Q: The target is the Cpl-7 lysozyme C-terminal domain-containing protein from Parvibacter caecicola: MVADVIAGKYGNGQERREKLKAAGFDPDEVQAAVNRALTAEEPELPGAARDPADKYVCKTYVTKASALNVRTGPGTDSRKKAKAELTPDGQRHSNDEGQLLPGTRVTVSQVRRAGSDWWGLIPSGWIALEWHGAVYVK

The starting minibinder is: MPPLSEDEIDKYLTELFNIVDDLDDPDSKAAIRLHRKLVAIGDGSGDAFTKEDFEEFRRLKAKAKAKRS

Backbone model:
Amino acid sequence: MVADVIAGKYGNGQERREKLKAAGFDPDEVQAAVNRALTAEEPELPGAARDPADKYVCKTYVTKASALNVRTGPGTDSRKKAKAELTPDGQRHSNDEGQLLPGTRVTVSQVRRAGSDWWGLIPSGWIALEWHGAVYVK
Amino acid sequence: MPPLSEDEIDKYLTELFNIVDDLDDPDSKAAIRLHRKLVAIGDGSGDAFTKEDFEEFRRLKAKAKAKRS
């Protein structure tokens, strides 16, 4: 399994990902290794941290959802945060359930793609930018 | 059935997304199915919500609310 994912001994992230998987692994790193092996492009990544096809980037967006959950991590399997767990600014712009009100400005500092879904890290936590084809920010 | 407005589609998408975590299988999958159907309706590629779809949507919302109590 691990050898199948890291077919080439490229000598950097791929081999390290194999070792991490064997030693108790990080699923994000496993997924990154699979993506690299599948592309076979050997990308010159430091200056190209953004895929040109990236639909979302690290910038400020405005929420359009009527009530947008803030979560502890990307994905619906990550826990929804309560209002008290948000930053003070997040609390001011959320309802009693800790869901961001529409028109809330959110500054995304990290983007995570999961298949066709996109998640963004904001100061209060993780939000869905796009989920199952529906767009939740602008 | 009258066609859903863009505002109604966006509202229902958000409601379905927000209840997915409060539902167990197979109800969570039913919520995702309705969500996908609404995306297709909004894109102009999908058939309208049926009476059965609205009934299931109502049922799923009620079930999610009861679980949150």

A: Every structure and binding effect here is a computed prediction, presumably reasonable but not measured.

Q: In the first trial, is D43->R bad news for binding? The binder's D43, in helix 2, has no steady contact with the target.

A: Neither good nor bad, by prediction. R43 hydrogen-bonds to the backbone of target G133, but the bond apparently adds little. The starting design remains the incumbent, the best so far.

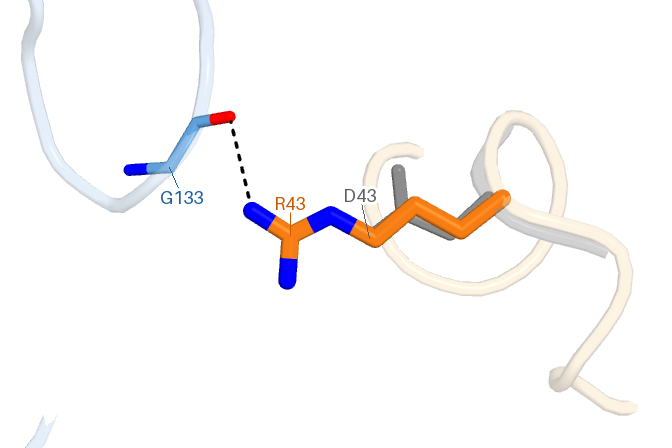
D43->R beside target G133, with the old side chain gray, the new one orange and the target blue. The close-ups each come from a single predicted structure, whose polar contacts are dashed; only those that persist from model to model count as bonds in the text.

Q: The binder's F17, in helix 1, rests against target T76, W119, A128, W131 and Y136. True or false: F17->V costs binding.

A: True, predicted binding falls steeply, and the incumbent stays. No reliable bound arrangement emerges. Valine is probably too short for this largely hydrophobic patch, and its branching near the backbone suits helices poorly.

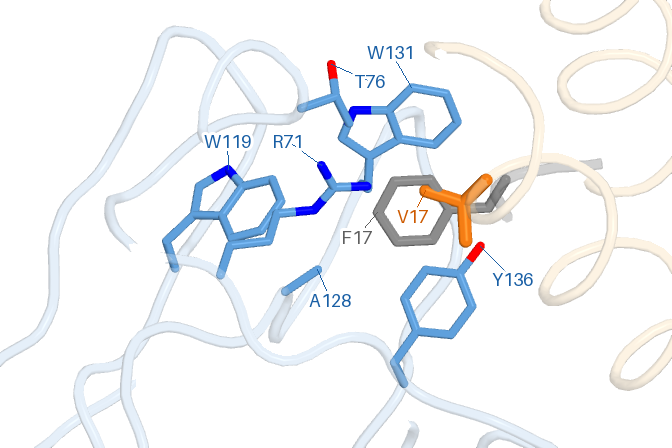
F17->V among target W119, W131 and Y136.

Q: Binder D22 forms a salt bridge with target K80. In helix 2, I32 grazes target W131 and H132, while H35 lies against both and hydrogen-bonds to target Y136. Binder R68 has no steady partner. Suppose D22->F, I32->K, H35->L and R68->Y are introduced. What happens?

A: Binding is expected to weaken greatly, and the binder cannot be placed with confidence. Removing the charge at 22 and the hydrogen-bonding ring at 35 may contribute, but no substitution can be blamed individually.

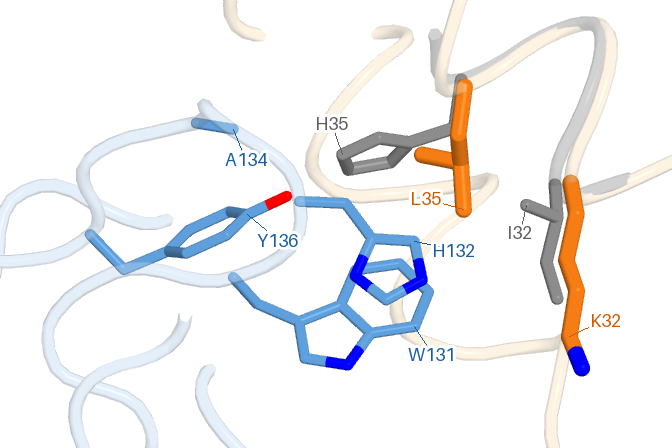
H35->L and I32->K near target W131, H132 and Y136.

Q: Characterise the outcome of L13->M, N18->L, D21->Q and V39->Y. Binder L13 meets target A134 and Y136; N18 hydrogen-bonds to target A67, N69 and K80; D21 pairs with target R71; V39 sits against target G133 and A134.

A: Severely impaired binding is predicted, with no dependable complex. Lost polar links and crowding by tyrosine are both plausible causes, which this trial cannot separate.

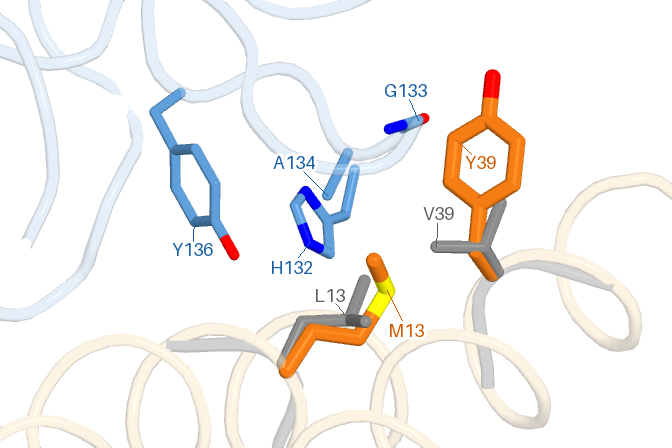
V39->Y and L13->M near target G133, A134 and Y136.

Q: What is your best estimate for F17->L, which replaces the ring lying against target W119, W131 and their neighbours?

A: It strengthens binding, by this estimate, and gives the new incumbent. L17 keeps target W131 and Y136 and adds a backbone hydrogen bond to target R71. Binder V20 now reaches target T76, and binder I32 settles against target W131 and H132. Leucine may reach further than valine while letting the helices sit closer than phenylalanine does.

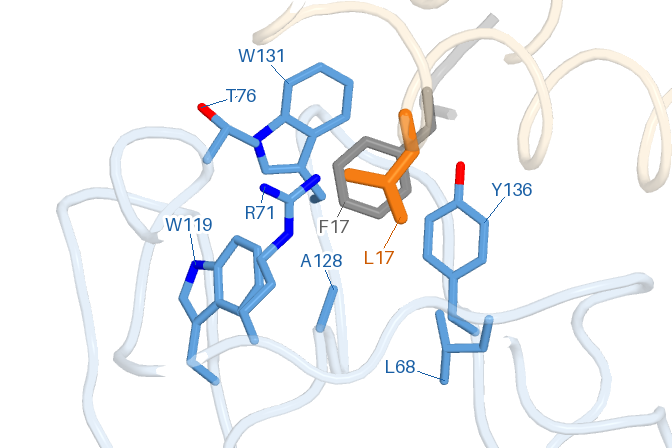
F17->L among target R71, W131 and Y136.

Q: Is V39->L bad news? This helix 2 valine touches target G133 and A134.

A: Yes, very bad news in the prediction, which finds no convincing placement, so V39 stays. Glycine and alanine let the binder come close to the target's backbone, probably leaving no room for a longer side chain.

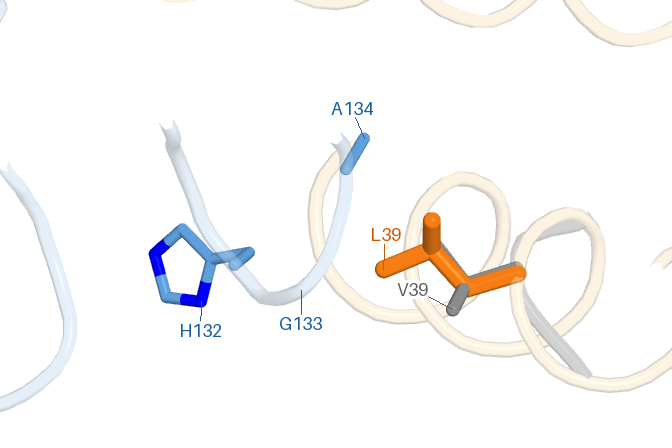
V39->L beside target G133 and A134.

Q: Binder D10, in helix 1, only brushes target K64. True or false: D10->T costs binding.

A: False; predicted binding improves, and T10 joins the incumbent. It nestles against target A65, while binder T14 gains contact with target S66. An uncharged side chain with a methyl group likely suits the alanine better than a carboxylate does.

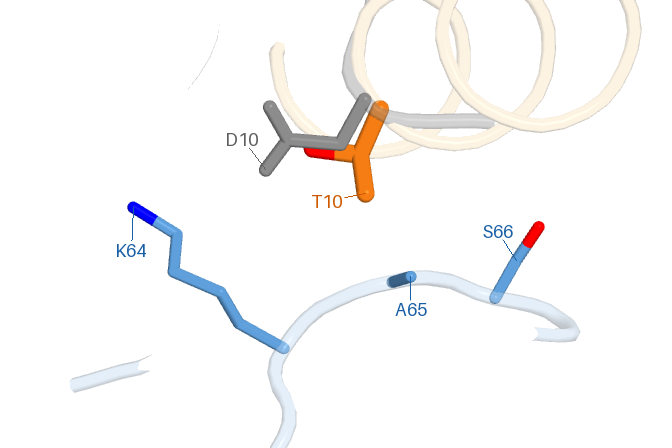
D10->T beside target K64, A65 and S66.

Q: Suppose A48->R is introduced, at a binder loop position with no steady target contact. What happens?

A: Probably little change in modelled binding, so the incumbent stands. The arginine finds no partner either.

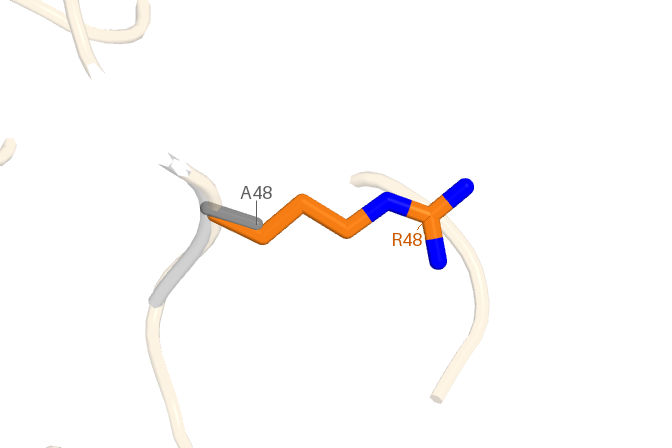
A48->R, with no target residue close enough to draw.

Q: Characterise D7->A, K11->R, A48->R and S69->Q together. Of these binder residues, only K11 in helix 1 reaches the target, skimming its S66.

A: Improved binding is predicted, and all four enter the incumbent. R11 still only skims target S66 and the others make no lasting contact, so the contacts do not explain the gain.

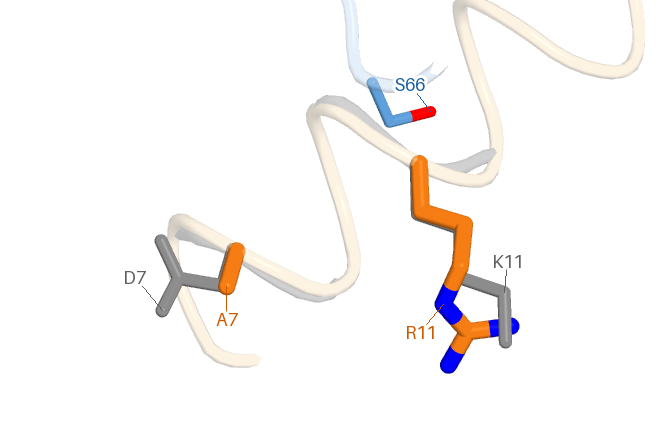
K11->R and D7->A near target S66.

Q: Does D47->L strengthen, weaken or preserve binding? This binder loop aspartate has no regular target partner.

A: It weakens it greatly, by this estimate. L47 has no partner either, yet the binder shifts, and its T10, L13 and H35 lose their packing against target A65, Y136 and A134, respectively. The aspartate may support a loop shape that positions the helices.

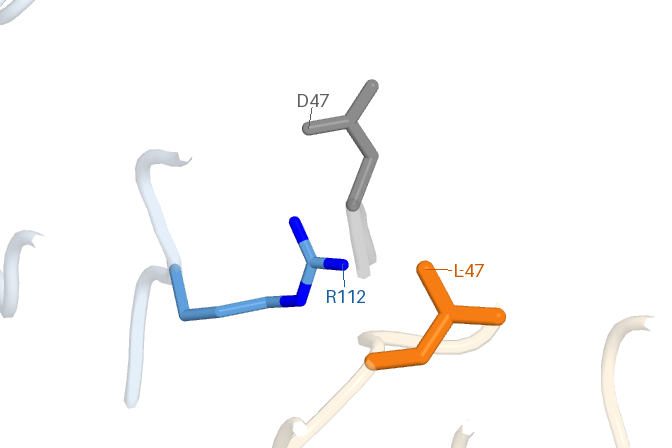
D47->L with target R112.

Q: Is K29->R bad news? Binder K29, in helix 2, makes no stable target contact.

A: No, neither good nor bad for predicted binding, and K29 stays. Arginine keeps the charge and likewise leaves the target alone.

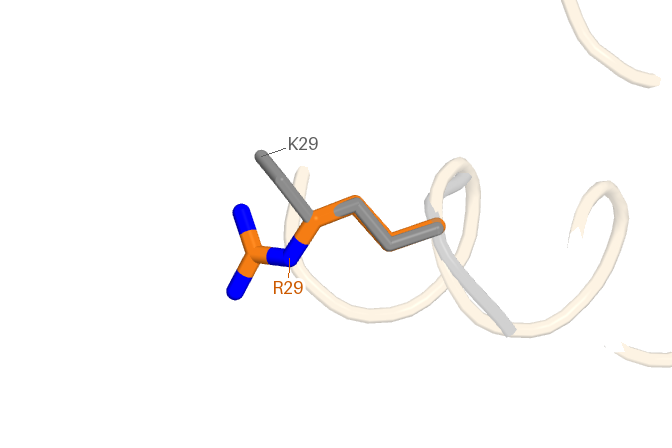
K29->R, with no target residue near enough to show.

Q: Binder I19, in helix 1, lightly touches target K80. True or false: I19->W costs binding.

A: True, much of the predicted binding is lost, and the binder's position becomes uncertain. So faint a contact does not explain this, though the bulky ring might disturb the neighbouring interface residues.

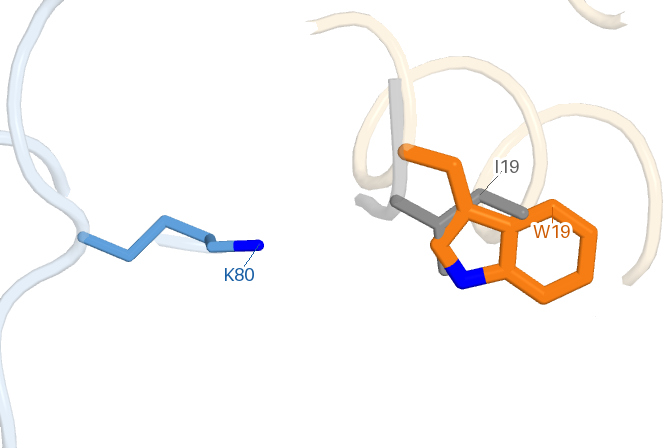
I19->W beside target K80.

Q: Suppose helix 1 takes T10->D, L13->W, L17->M and N18->M. On the target, T10 meets A65, L13 meets A134 and Y136, L17 meets R71, A128, W131 and Y136, and N18 bonds to A67, N69 and K80. What happens?

A: Binding is expected to drop sharply, with no trustworthy complex. Restoring D10 undoes an earlier gain, but any of the other substitutions could add to the damage.

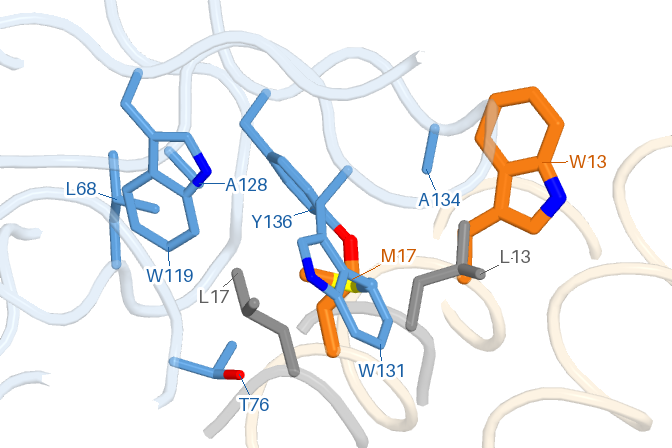
L17->M and L13->W among target W131, A134 and Y136.

Q: Characterise D25->E, at a binder loop position lacking steady target contact.

A: Essentially unchanged binding is predicted, and the incumbent holds. Glutamate carries the same charge and gains no partner.

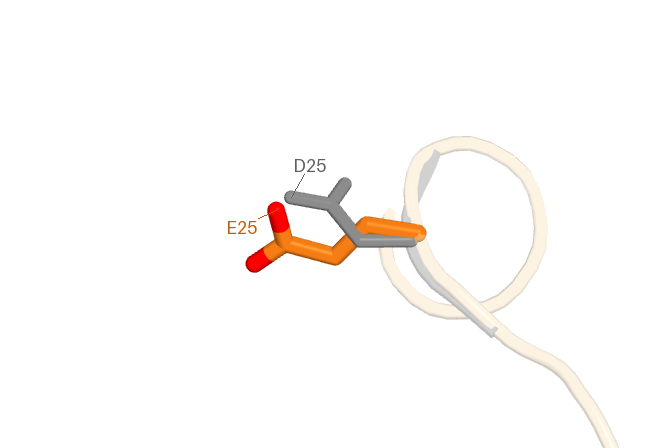
D25->E, with no target residue within drawing range.

Q: What is your estimate for T10->F, R11->I, L17->M and N18->D? Binder T10 touches target A65, R11 grazes target S66, L17 lies in the aromatic patch, and N18 bonds to target A67, N69 and K80.

A: Binding weakens greatly, by this estimate, and no clear docking emerges. Aspartate's side chain cannot donate a hydrogen bond to the target's backbone as asparagine's can, which is one possible cause among several.

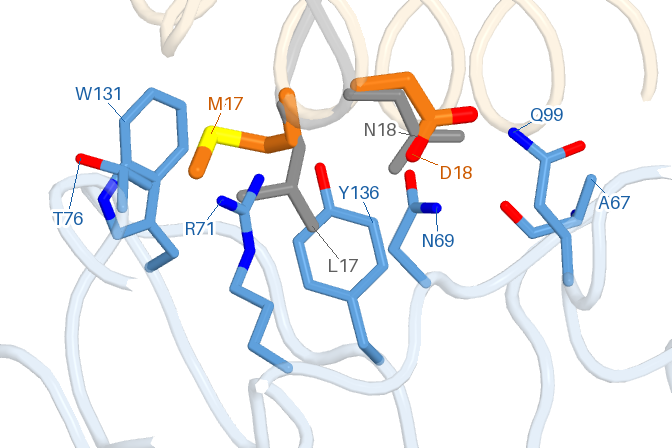
L17->M and N18->D among target A67, N69 and W131.

Q: Are L17->I, D22->N, I32->L and V39->T bad news together? Binder L17 and I32 both touch target W131, D22 pairs with target K80, and V39 meets target G133 and A134.

A: Yes, very bad news for predicted binding, with no secure placement. Each looks conservative, but together they reshape hydrophobic contacts, remove a charge and add a hydroxyl. Their separate effects are unknown.

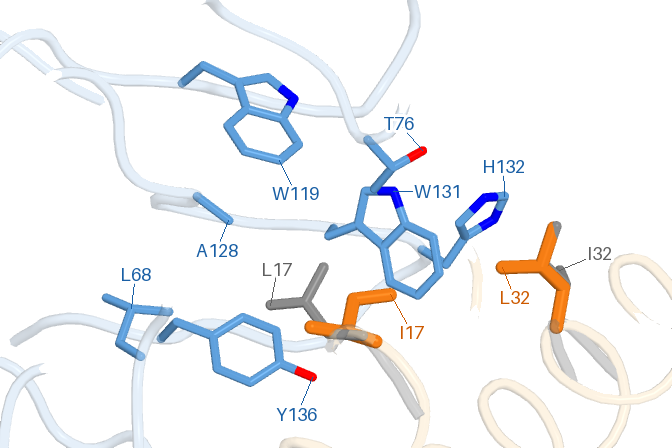
L17->I and I32->L near target W131, H132 and Y136.

Q: Binder D21, in the loop after helix 1, forms salt bridges with target R71 and K80. True or false: D21->E costs binding.

A: True, predicted binding falls, so D21 stays. E21 keeps both bridges and also leans against target K80, so the contacts do not explain the loss. The longer, more flexible side chain may cost more to hold in place.

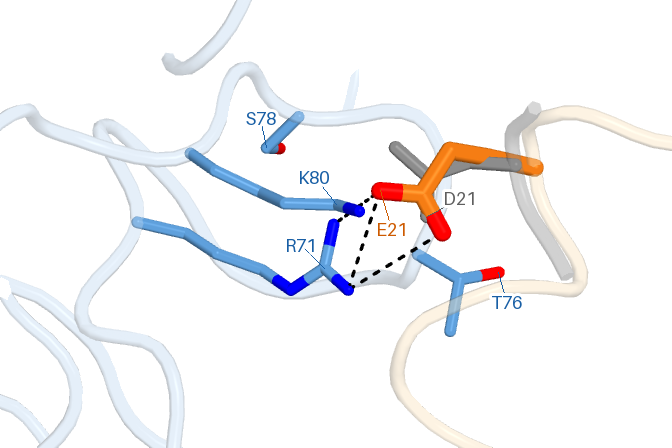
D21->E with target R71 and K80.

Q: Suppose L13->Q is introduced. Binder L13 lies against target A134 and Y136, with a backbone hydrogen bond to the latter. What happens?

A: Probably little change in computed binding, and L13 is kept. Q13 loses the packing but retains the hydrogen bond, suggesting that the backbone matters more here than leucine's side chain.

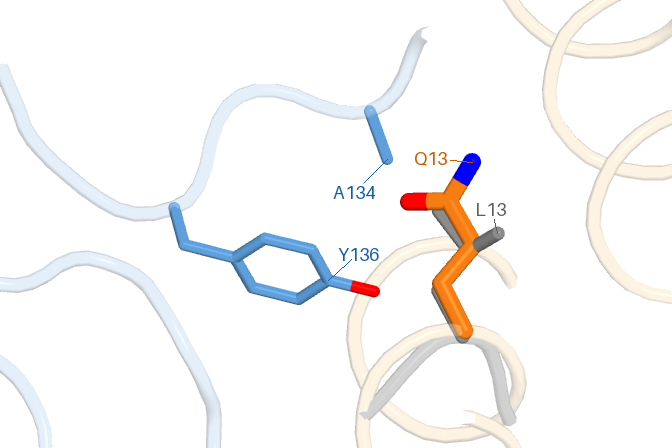
L13->Q beside target A134 and Y136.

Q: Characterise I32->V, where the binder's isoleucine rests on target W131 and H132.

A: Binding is predicted to be about the same, so the incumbent stays. Valine touches both rings too, so isoleucine's extra carbon seems dispensable.

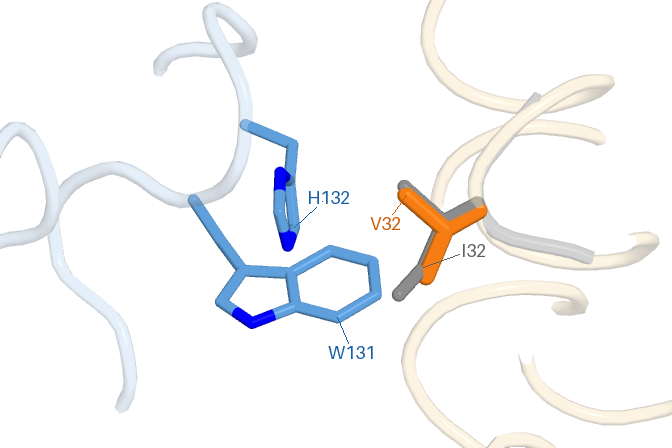
I32->V beside target W131 and H132.

Q: Which design comes out best overall?

A: The incumbent carrying D7->A, D10->T, K11->R, F17->L, A48->R and S69->Q, which has a confidently modelled interface and far better predicted binding than the start: MPPLSEAEITRYLTELLNIVDDLDDPDSKAAIRLHRKLVAIGDGSGDRFTKEDFEEFRRLKAKAKAKRQ

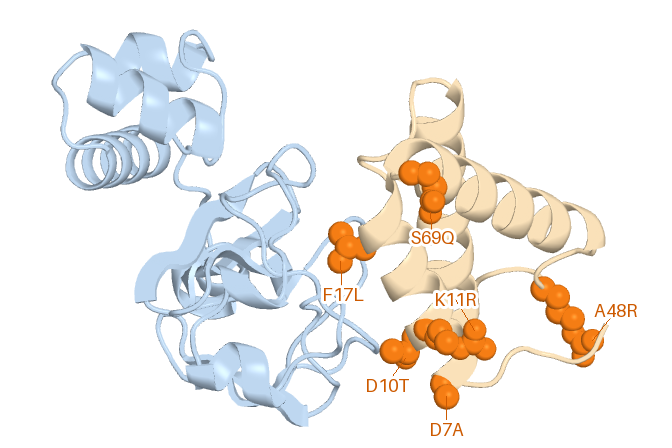
The final complex, with the target pale blue, the binder pale orange and the substituted side chains as orange spheres.

Q: What does this target want from a binder?

A: The predictions favor well-fitted side chains around target W131 and Y136: leucine at binder position 17, ahead of phenylalanine and far ahead of valine, supported by V20, H35 and isoleucine or valine at 32. They prefer compact valine at 39 against target G133 and A134, and threonine over aspartate at 10 against target A65. Position 13 accepts leucine or glutamine.

On the polar side, the favored design keeps binder N18 for hydrogen bonds to target A67 and N69, D21 for salt bridges with target R71 and K80, and D22 for K80. The predictions argue against lengthening the binder's D21 or V39, placing tryptophan at 19, or swapping D47 for leucine, even though that loop residue has no steady target contact.